# Nanobody design against the C-terminal domain of an actinomycete AMP-binding enzyme

The surface covered here is a compact, mostly greasy patch where two helices meet a neighboring loop. Leucines, an alanine and a threonine make up much of it, one glutamate puts a negative charge at its edge, and exposed backbone in the loop offers hydrogen bonds. It belongs to an AMP-binding enzyme C-terminal domain-containing protein from Actinomycetes, and the binder is a nanobody. The structures and binding effects described here are all computed predictions; none has been measured in a laboratory.

Target sequence: MGRGSAVVNTGGEKVYPLEVEEALLTHPAVADAVVLGAPDARFGEIVTAVVERSGDVSAEELLAHVDGLLAGYKRPRHILFRPSMDRTPTGKVDLVRLREEMIRDRGEGAAS

Starting binder sequence: QVQLQESGGGLVQPGGSLRLSCAASGSISGSSYLGWYRQAPGKQREPVAISLSYGGTLYAEPVKGRFTISRDNAQNKVYLQMNSLKPEDTAVYYCWLRYGGGRGQSWGQGTQVTVSS

Predicted structure:
Amino acid sequence: MGRGSAVVNTGGEKVYPLEVEEALLTHPAVADAVVLGAPDARFGEIVTAVVERSGDVSAEELLAHVDGLLAGYKRPRHILFRPSMDRTPTGKVDLVRLREEMIRDRGEGAAS
Amino acid sequence: QVQLQESGGGLVQPGGSLRLSCAASGSISGSSYLGWYRQAPGKQREPVAISLSYGGTLYAEPVKGRFTISRDNAQNKVYLQMNSLKPEDTAVYYCWLRYGGGRGQSWGQGTQVTVSS
Repeated sequence: MGRGSAVVNTGGEKVYPLEVEEALLTHPAVADAVVLGAPDARFGEIVTAVVERSGDVSAEELLAHVDGLLAGYKRPRHILFRPSMDRTPTGKVDLVRLREEMIRDRGEGAAS
Repeated sequence: QVQLQESGGGLVQPGGSLRLSCAASGSISGSSYLGWYRQAPGKQREPVAISLSYGGTLYAEPVKGRFTISRDNAQNKVYLQMNSLKPEDTAVYYCWLRYGGGRGQSWGQGTQVTVSS
């Protein structure tokens, strides 16, 4: 996996994006997942996930799935669904773009 | 499409053991995820034990320490050793395989496990 995603430091805990990505990918309706840190005033960073679906699944269902498999501090605090990750032929993803989209999506959700 | 067939289910007393097998019609060495789900009556299908693409395994909390997943890539089989069985383990157990990169997934037909005194 080359360099991969950066370790997320949330509230003093270290979370490795690959571990959370793999847990999400064990859900049959998840086609792809990218886990990344997003800024958070309380925790410094929080765990977030961008998910491409291959079937009908809600964020609530994915969180319940992960809760059964991983320790609680590793669960994503926010999930953004995308129709595609737009990976290159070599499998690379634009992490900067995805992080910007996540921050924007959280800002809109936080205002409501 | 790879076809999966489970076997080894049955009726067992609490505290007993069973070993489930899943035979694949094609190679499992190209899979990203391979493992077991279960579904009890009136409940949603839930993960039990999954062999991960980069090594390691994920086990659902209620089965940790009691169940062990293993695979035999040469024979295209995956196994679930279930020890210290409890009535709450009663369910239909499904083998599941997923190839990487969205290349598809397959489910078995299921095998019934019943834990009852």

Numbering runs sequentially along each chain. On the target, Leu18, Glu22, Ala23, Leu25 and Thr26 lie in one helix, His65, Gly68 and Leu69 in another, and His27, Pro28 and Val30 in loops. In the starting model, the binder's CDR2 sits over Glu22 and Thr26. Arg98 in CDR3 hydrogen-bonds to the target backbone at Leu25, His27 and Val30. Framework residues Tyr37, Pro47 and Trp107 add packing around Pro28, His65 and Leu69. This starting design is the first template.

## L52W

The first candidate carries one substitution in CDR2, L52W. In the template, the binder's Leu52 rests against the target's Glu22. In the L52W variant, the binder's predicted hold on the target is much weaker, so the template stays. The model finds no reliable placement for Trp52, so there are no new contacts to read. A likely reason is size: the large indole may not fit where leucine does.

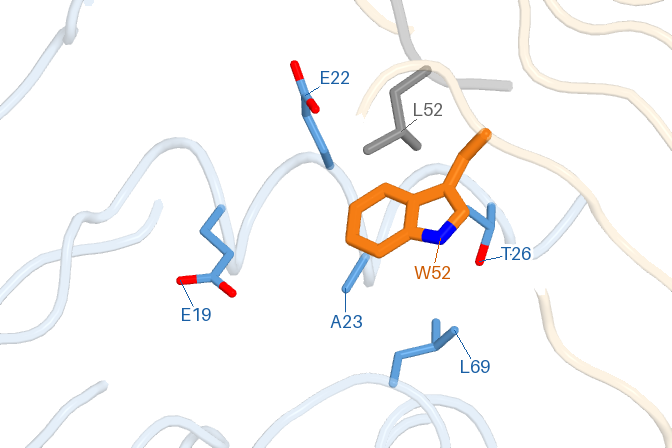
L52W beside the target's Glu22, Ala23 and Thr26, with the old side chain in gray, the new one in orange and target residues in blue. In every panel, a dashed line is a polar contact in that particular model; the text goes by what most predictions agree on, which may be fewer bonds.

## S53H

Next door in CDR2, the substitution is S53H. The binder's Ser53 hydrogen-bonds to the target's Glu22. Per the model, S53H probably enhances recognition of the target, and this candidate becomes the template. His53 now meets Glu22 through its backbone, while the binder's Tyr33, in CDR1, gains a hydrogen bond to the same glutamate. The gain may therefore come from the added polar contact at Tyr33 more than from the imidazole itself.

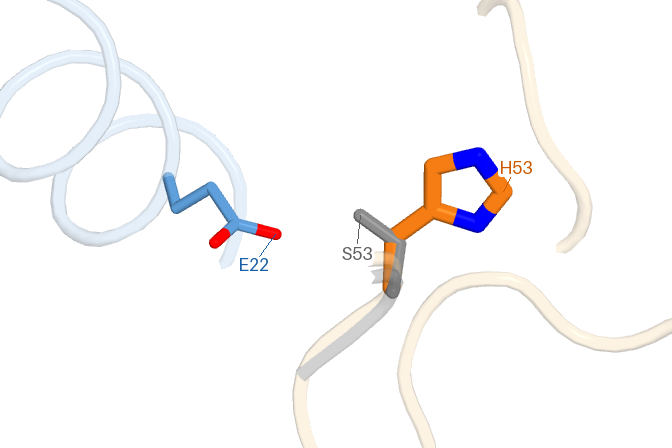
S53H at the target's Glu22.

## L52R

This candidate returns to position 52 with L52R, placing a positive charge where the binder's Leu52 packs against the target's acidic Glu22. I'd call L52R a clear loser for binding the target, as a prediction, and the template is kept. Arg52 has no dependable modelled position. Opposite charges might have been expected to help, but the long, charged side chain probably suits this spot poorly, where a compact apolar one fits.

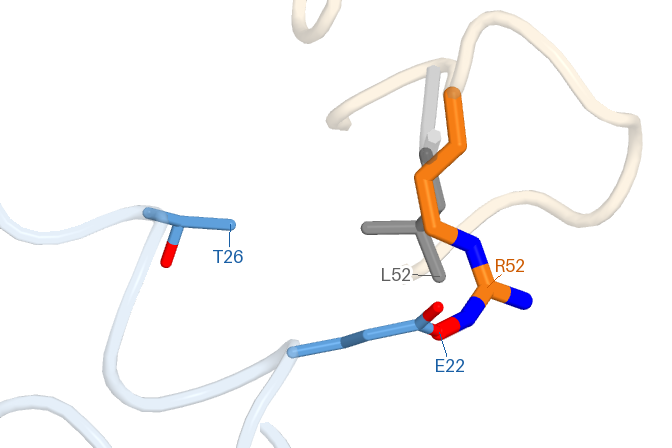
L52R near the target's Glu22 and Thr26.

## H53A

Here H53A trims the newly adopted histidine to a methyl group. His53 reaches the target's Glu22 only through its backbone. For the binder carrying H53A, the predicted association with the target is on par with the running best, and the template keeps His53. Ala53 makes the same backbone hydrogen bond to Glu22. That fits the idea that the imidazole contributes little, since the contact here doesn't depend on the side chain.

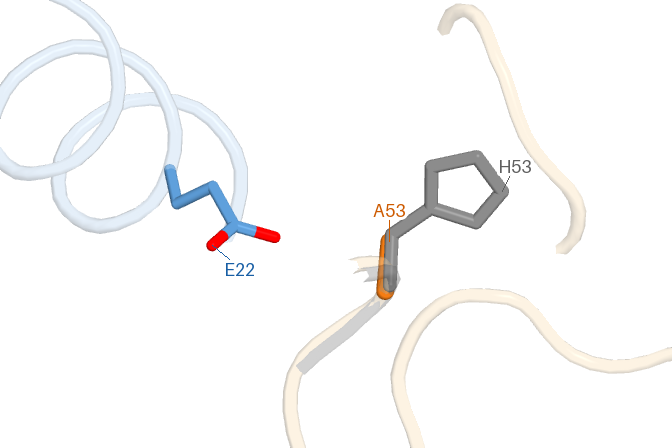
H53A at the target's Glu22.

## Y33W, L52G, Y54L and R98K

Four substitutions arrive together. On the template, the binder's Tyr33 hydrogen-bonds to the target's Glu22 and packs on Glu22, Leu25 and Thr26. Leu52 also lies against Glu22. Tyr54, in CDR2, packs on Leu18 and Glu22 and adds a backbone hydrogen bond to Glu22. Arg98 holds the target backbone at Leu25, His27 and Val30. The combined variant is predicted to bind the target much worse, and the template stands. None of the four new residues settles into a trustworthy position. Exchanging arginine for the shorter lysine, with fewer hydrogen-bonding groups, could cost some of the backbone contacts, but the set can't be untangled.

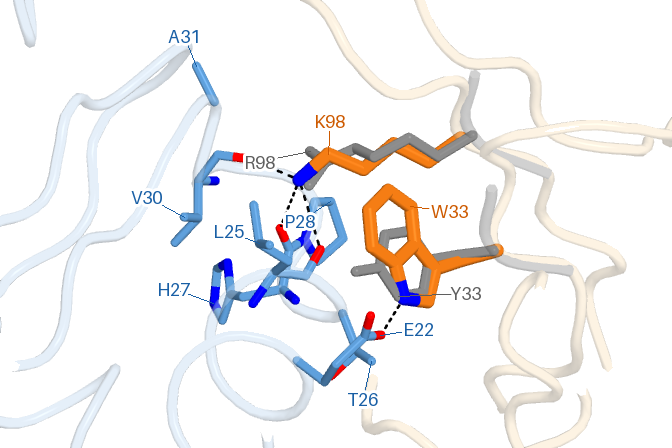
Y33W and R98K beside the target's Glu22, Leu25, His27 and Val30.

## Y33D, L52R, R98K and G101S

This candidate combines Y33D, L52R and R98K with G101S in CDR3. The first three replace the contacts just described for Tyr33, Leu52 and Arg98; Gly101 only grazes the target's Ala31. In this four-substitution variant, the binder's predicted hold on the target is much weaker, so nothing is carried forward. Again the model offers no firm pose. Asp33 would bring a negative charge toward Glu22, a plausible source of repulsion, though L52R alone already fares badly and the other changes may contribute.

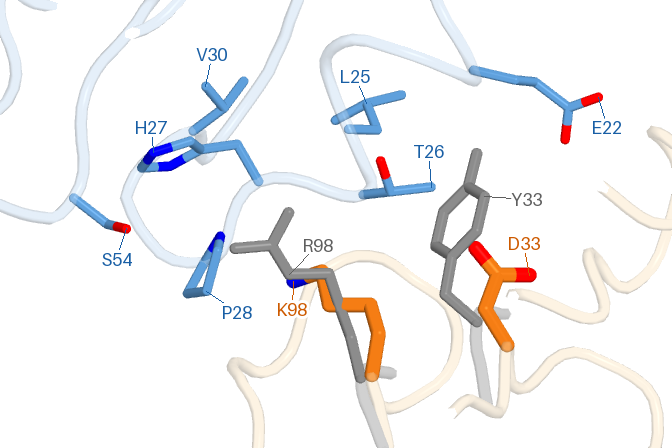
Y33D and R98K laid onto the earlier design's pose, near the target's Glu22, Leu25 and His27.

## Y54N

One substitution, Y54N, replaces an aromatic residue in CDR2. The binder's Tyr54 packs on the target's Leu18 and Glu22, and its backbone hydrogen-bonds to Glu22. Per the model, Y54N probably impairs recognition of the target, and the template remains. Asn54 makes only marginal contact with Glu22. The small polar side chain appears to give up the aromatic packing without gaining a hydrogen bond in return.

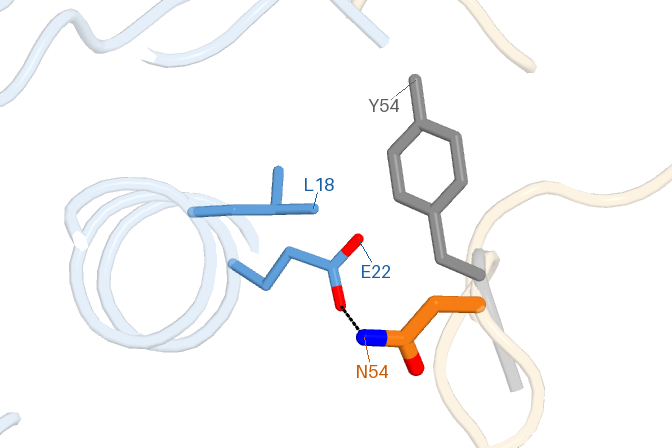
Y54N near the target's Leu18 and Glu22.

## I50R

Position 50 is also in CDR2, nearer the middle of the interface. The substitution is I50R, and the binder's Ile50 packs on the target's Thr26. I'd call I50R a loser for binding the target, on the model's evidence, and the template doesn't change. The binder shifts to a different pose in which Arg50 has only a glancing contact with Leu25. A long, charged side chain probably sits badly in this largely apolar region.

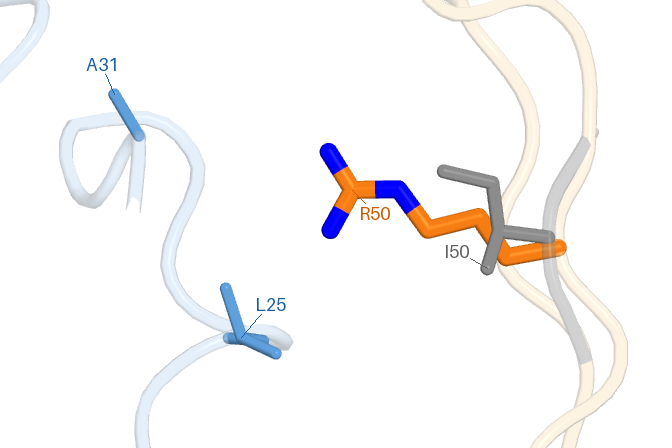
I50R near the target's Leu25 and Ala31, with the old binder laid onto the new pose.

## Y33R, H53N, Y54R and R98S

This group puts arginine at positions 33 and 54, asparagine at 53 and serine at 98. It replaces Tyr33's contacts with the target's Glu22, Leu25 and Thr26, His53's backbone hydrogen bond to Glu22, Tyr54's packing on Leu18 and Glu22, and Arg98's hydrogen bonds to the target backbone. For the binder carrying all four, the predicted association with the target is strongly disfavored relative to the running best, so the template stays. No new contact can be trusted. Serine is too short to replace arginine's reach, which may account for part of the loss, but the share of each change is unknown.

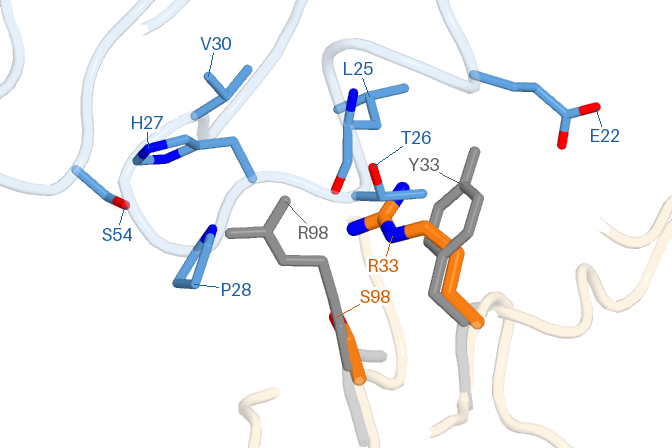
Y33R and R98S laid onto the earlier design's pose, near the target's Glu22, Leu25 and Val30.

## Y33M, I50L, Y54S and R103P

Four more substitutions come as a set: Y33M in CDR1, I50L and Y54S in CDR2, and R103P in CDR3. Tyr33 and Tyr54 both engage the target's Glu22, Ile50 packs on Thr26, and Arg103 has no lasting contact with the target. This variant is predicted to bind the target better, and all four changes enter the template. Met33 still packs on Glu22, Leu25 and Thr26, but without tyrosine's hydrogen bond. Leu50 reaches Leu69 as well as Thr26, Ser54 hydrogen-bonds to Glu22 through both side chain and backbone, and Pro103 packs on Ala31. Arg98 loses its bond to the His27 backbone. Extra apolar contact may outweigh that loss, though no single change can claim the gain.

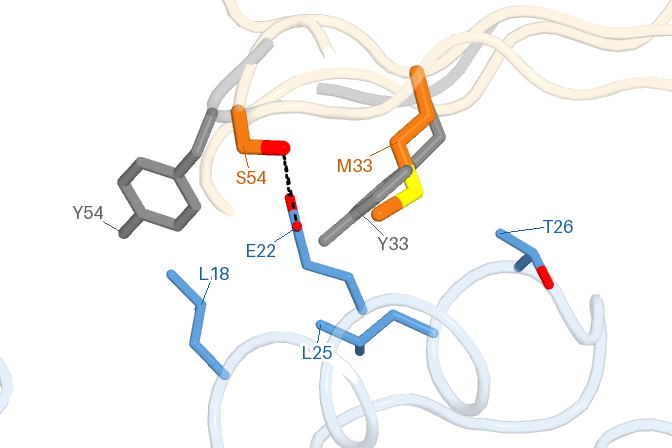
Y33M and Y54S near the target's Leu18, Glu22, Leu25 and Thr26.

## H53A on the new template

H53A now meets different neighbors, Met33 and Ser54. As before, the binder's His53 touches the target's Glu22 through its backbone alone. In this H53A variant, the binder's predicted hold on the target is stronger, and Ala53 joins the template. The backbone hydrogen bond to Glu22 persists, while Met33 no longer packs on Thr26. The listed contacts don't explain the improvement; they show only that the histidine side chain isn't needed for this bond.

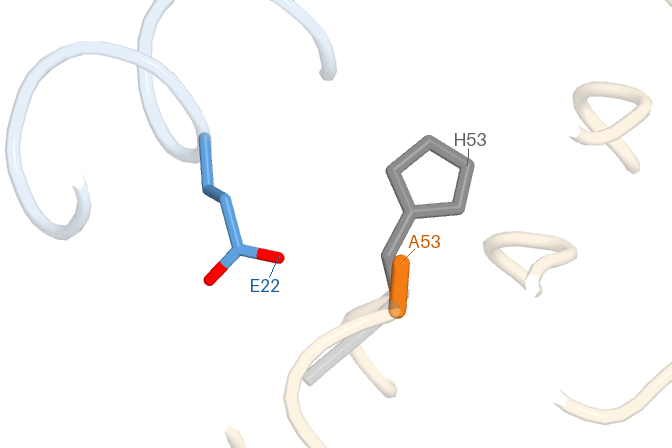
H53A at the target's Glu22, in the changed CDR2 setting.

## S54D

S54D exchanges a neutral side chain for an acidic one. The binder's Ser54 hydrogen-bonds to the target's Glu22 through both backbone and side chain. Per the model, S54D probably impairs recognition of the target, and Ser54 stays in the template. Asp54 packs against Glu22, but both hydrogen bonds are gone. Two negative charges close together likely repel each other.

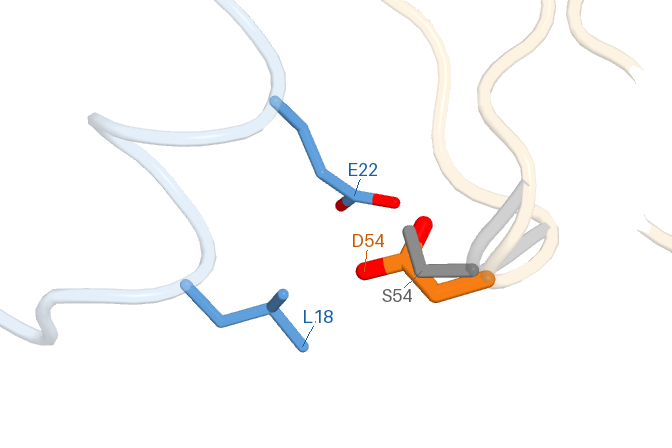
S54D near the target's Leu18 and Glu22.

## M33L, T57I, G100A and P103R

This candidate changes Met33, which packs on the target's Glu22 and Leu25, and Pro103, which packs on Ala31. Its other substitutions, T57I in CDR2 and G100A in CDR3, fall where the binder has no steady target contact. I'd call the set a clear loser for binding the target, as predicted, and the template is unchanged. Leu33 keeps Leu25 but drops Glu22, and Arg103 leaves Ala31. Elsewhere, Leu50 loses Leu69, and Arg98 trades its Ala31 bond for one to His27 while no longer packing on Leu25. Less apolar packing is a reasonable explanation, but the four changes can't be separated.

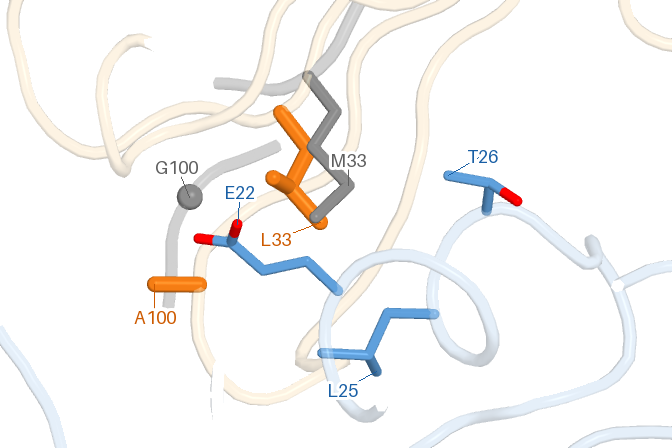
M33L and G100A, with the target's Glu22, Leu25 and Thr26.

## S54N, W96Y, R98K and Q105T

The next set changes one CDR2 residue and three in CDR3. Ser54 holds the target's Glu22, and Trp96 packs on Thr26. Arg98 binds the backbone of Leu25, Val30 and Ala31 and packs on Leu25, while Gln105 bonds to the backbone of Pro28 and packs on it. For the binder carrying this set, the predicted association with the target is strongly disfavored relative to the running best, so the template holds. The model can't place the new residues with confidence. Lysine has fewer hydrogen-bonding groups than arginine, which may matter here, but three other contact residues change too.

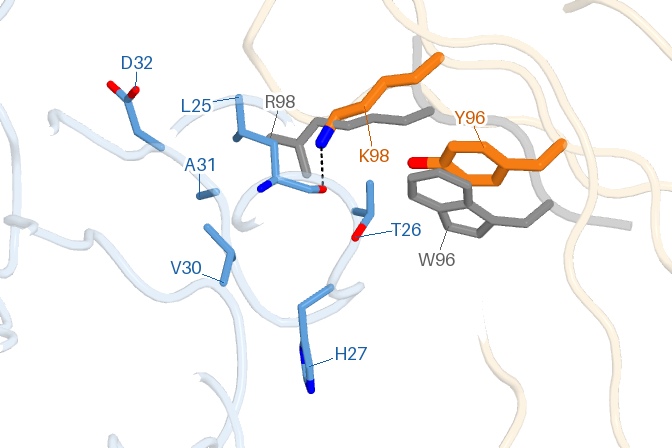
W96Y and R98K near the target's Leu25, Thr26, Val30 and Ala31.

## I28V, M33A, L50I and P103R

Here L50I and P103R restore residues from the starting design, M33A shortens the CDR1 contact, and I28V alters a CDR1 residue that makes no steady contact. Met33 packs on the target's Glu22 and Leu25, Leu50 on Thr26 and Leu69, and Pro103 on Ala31. This variant is predicted to bind the target much worse, and the template stays. Ala33 and Arg103 have no steady contact, Ile50 keeps only Thr26, and Ser54 loses its backbone bond to Glu22. The smaller side chain at 33 probably leaves apolar surface uncovered, though its share of the loss is unresolved.

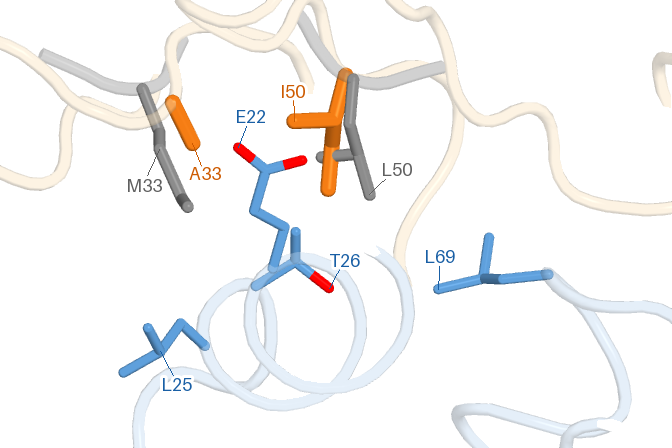
M33A and L50I near the target's Glu22, Leu25, Thr26 and Leu69.

## Y59W

The substitution Y59W lies at the edge of CDR2, where the binder's Tyr59 only brushes the target's Gly68 and Leu69. In the Y59W variant, the binder's predicted hold on the target is much weaker, and Tyr59 is kept. Trp59 brushes the same two residues. The losses are elsewhere: Leu50 leaves Leu69, Glu61 drops its backbone pairing with Gly68, and Arg98 stops packing on Leu25. The bulkier ring may disturb its surroundings, but the direct contacts don't show how.

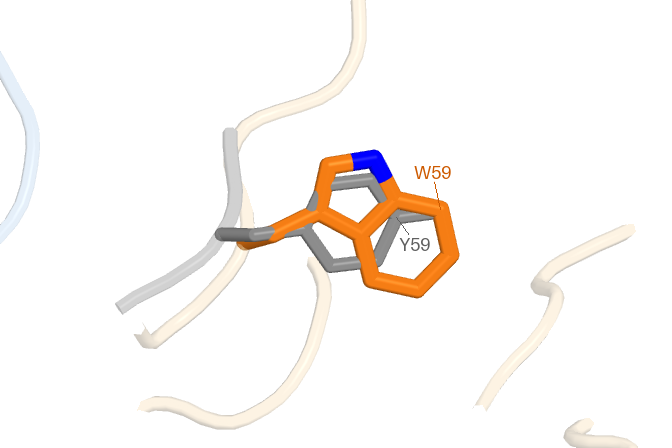
Y59W at the edge of the interface, with no target residue close enough to be drawn.

## The resulting binder

The best design is the template that gained H53A after the Y33M, I50L, Y54S and R103P set. It differs from the start by Y33M, I50L, S53A, Y54S and R103P, and its predicted binding is far stronger.

Final binder sequence: QVQLQESGGGLVQPGGSLRLSCAASGSISGSSMLGWYRQAPGKQREPVALSLASGGTLYAEPVKGRFTISRDNAQNKVYLQMNSLKPEDTAVYYCWLRYGGGPGQSWGQGTQVTVSS

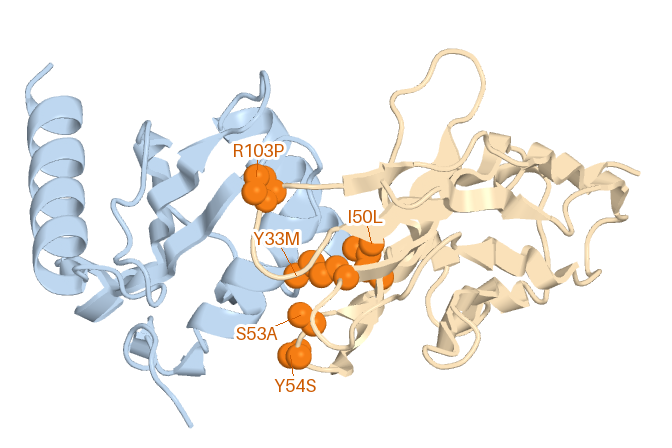
The whole final complex, with the target in pale blue, the binder in pale orange and the side chains that differ from the start as orange spheres.

## What this target wants from a binder

The predictions favor a snug apolar surface over the target's Leu25, Thr26 and Leu69, with neutral hydrogen bonding at Glu22. Position 52 is the clearest case: leucine is favored, while tryptophan and arginine each fail alone. At position 50, an apolar side chain is favored and arginine is not; leucine over isoleucine is a reasonable choice, but it's only been seen within sets.

Around Glu22, a small residue at 53 is enough, because its backbone makes the contact. At 54, serine works in the best design and aspartate hurts, so added negative charge is best avoided. Positive charge isn't a simple remedy either: L52R fails alone, and the arginines at 33 and 54 appear only in a failed set. Methionine at 33 and proline at 103 belong to the best design, but their separate effects remain open.

Arg98 is worth keeping for its hydrogen bonds to the target backbone; every set that replaces it does badly, though never in isolation. Tyr59 is best left alone too, despite its slight contact. Tyr37, Pro47, Leu58, Glu61 and Trp107 complete the modelled interface and are untested, so the contacts alone argue for preserving them.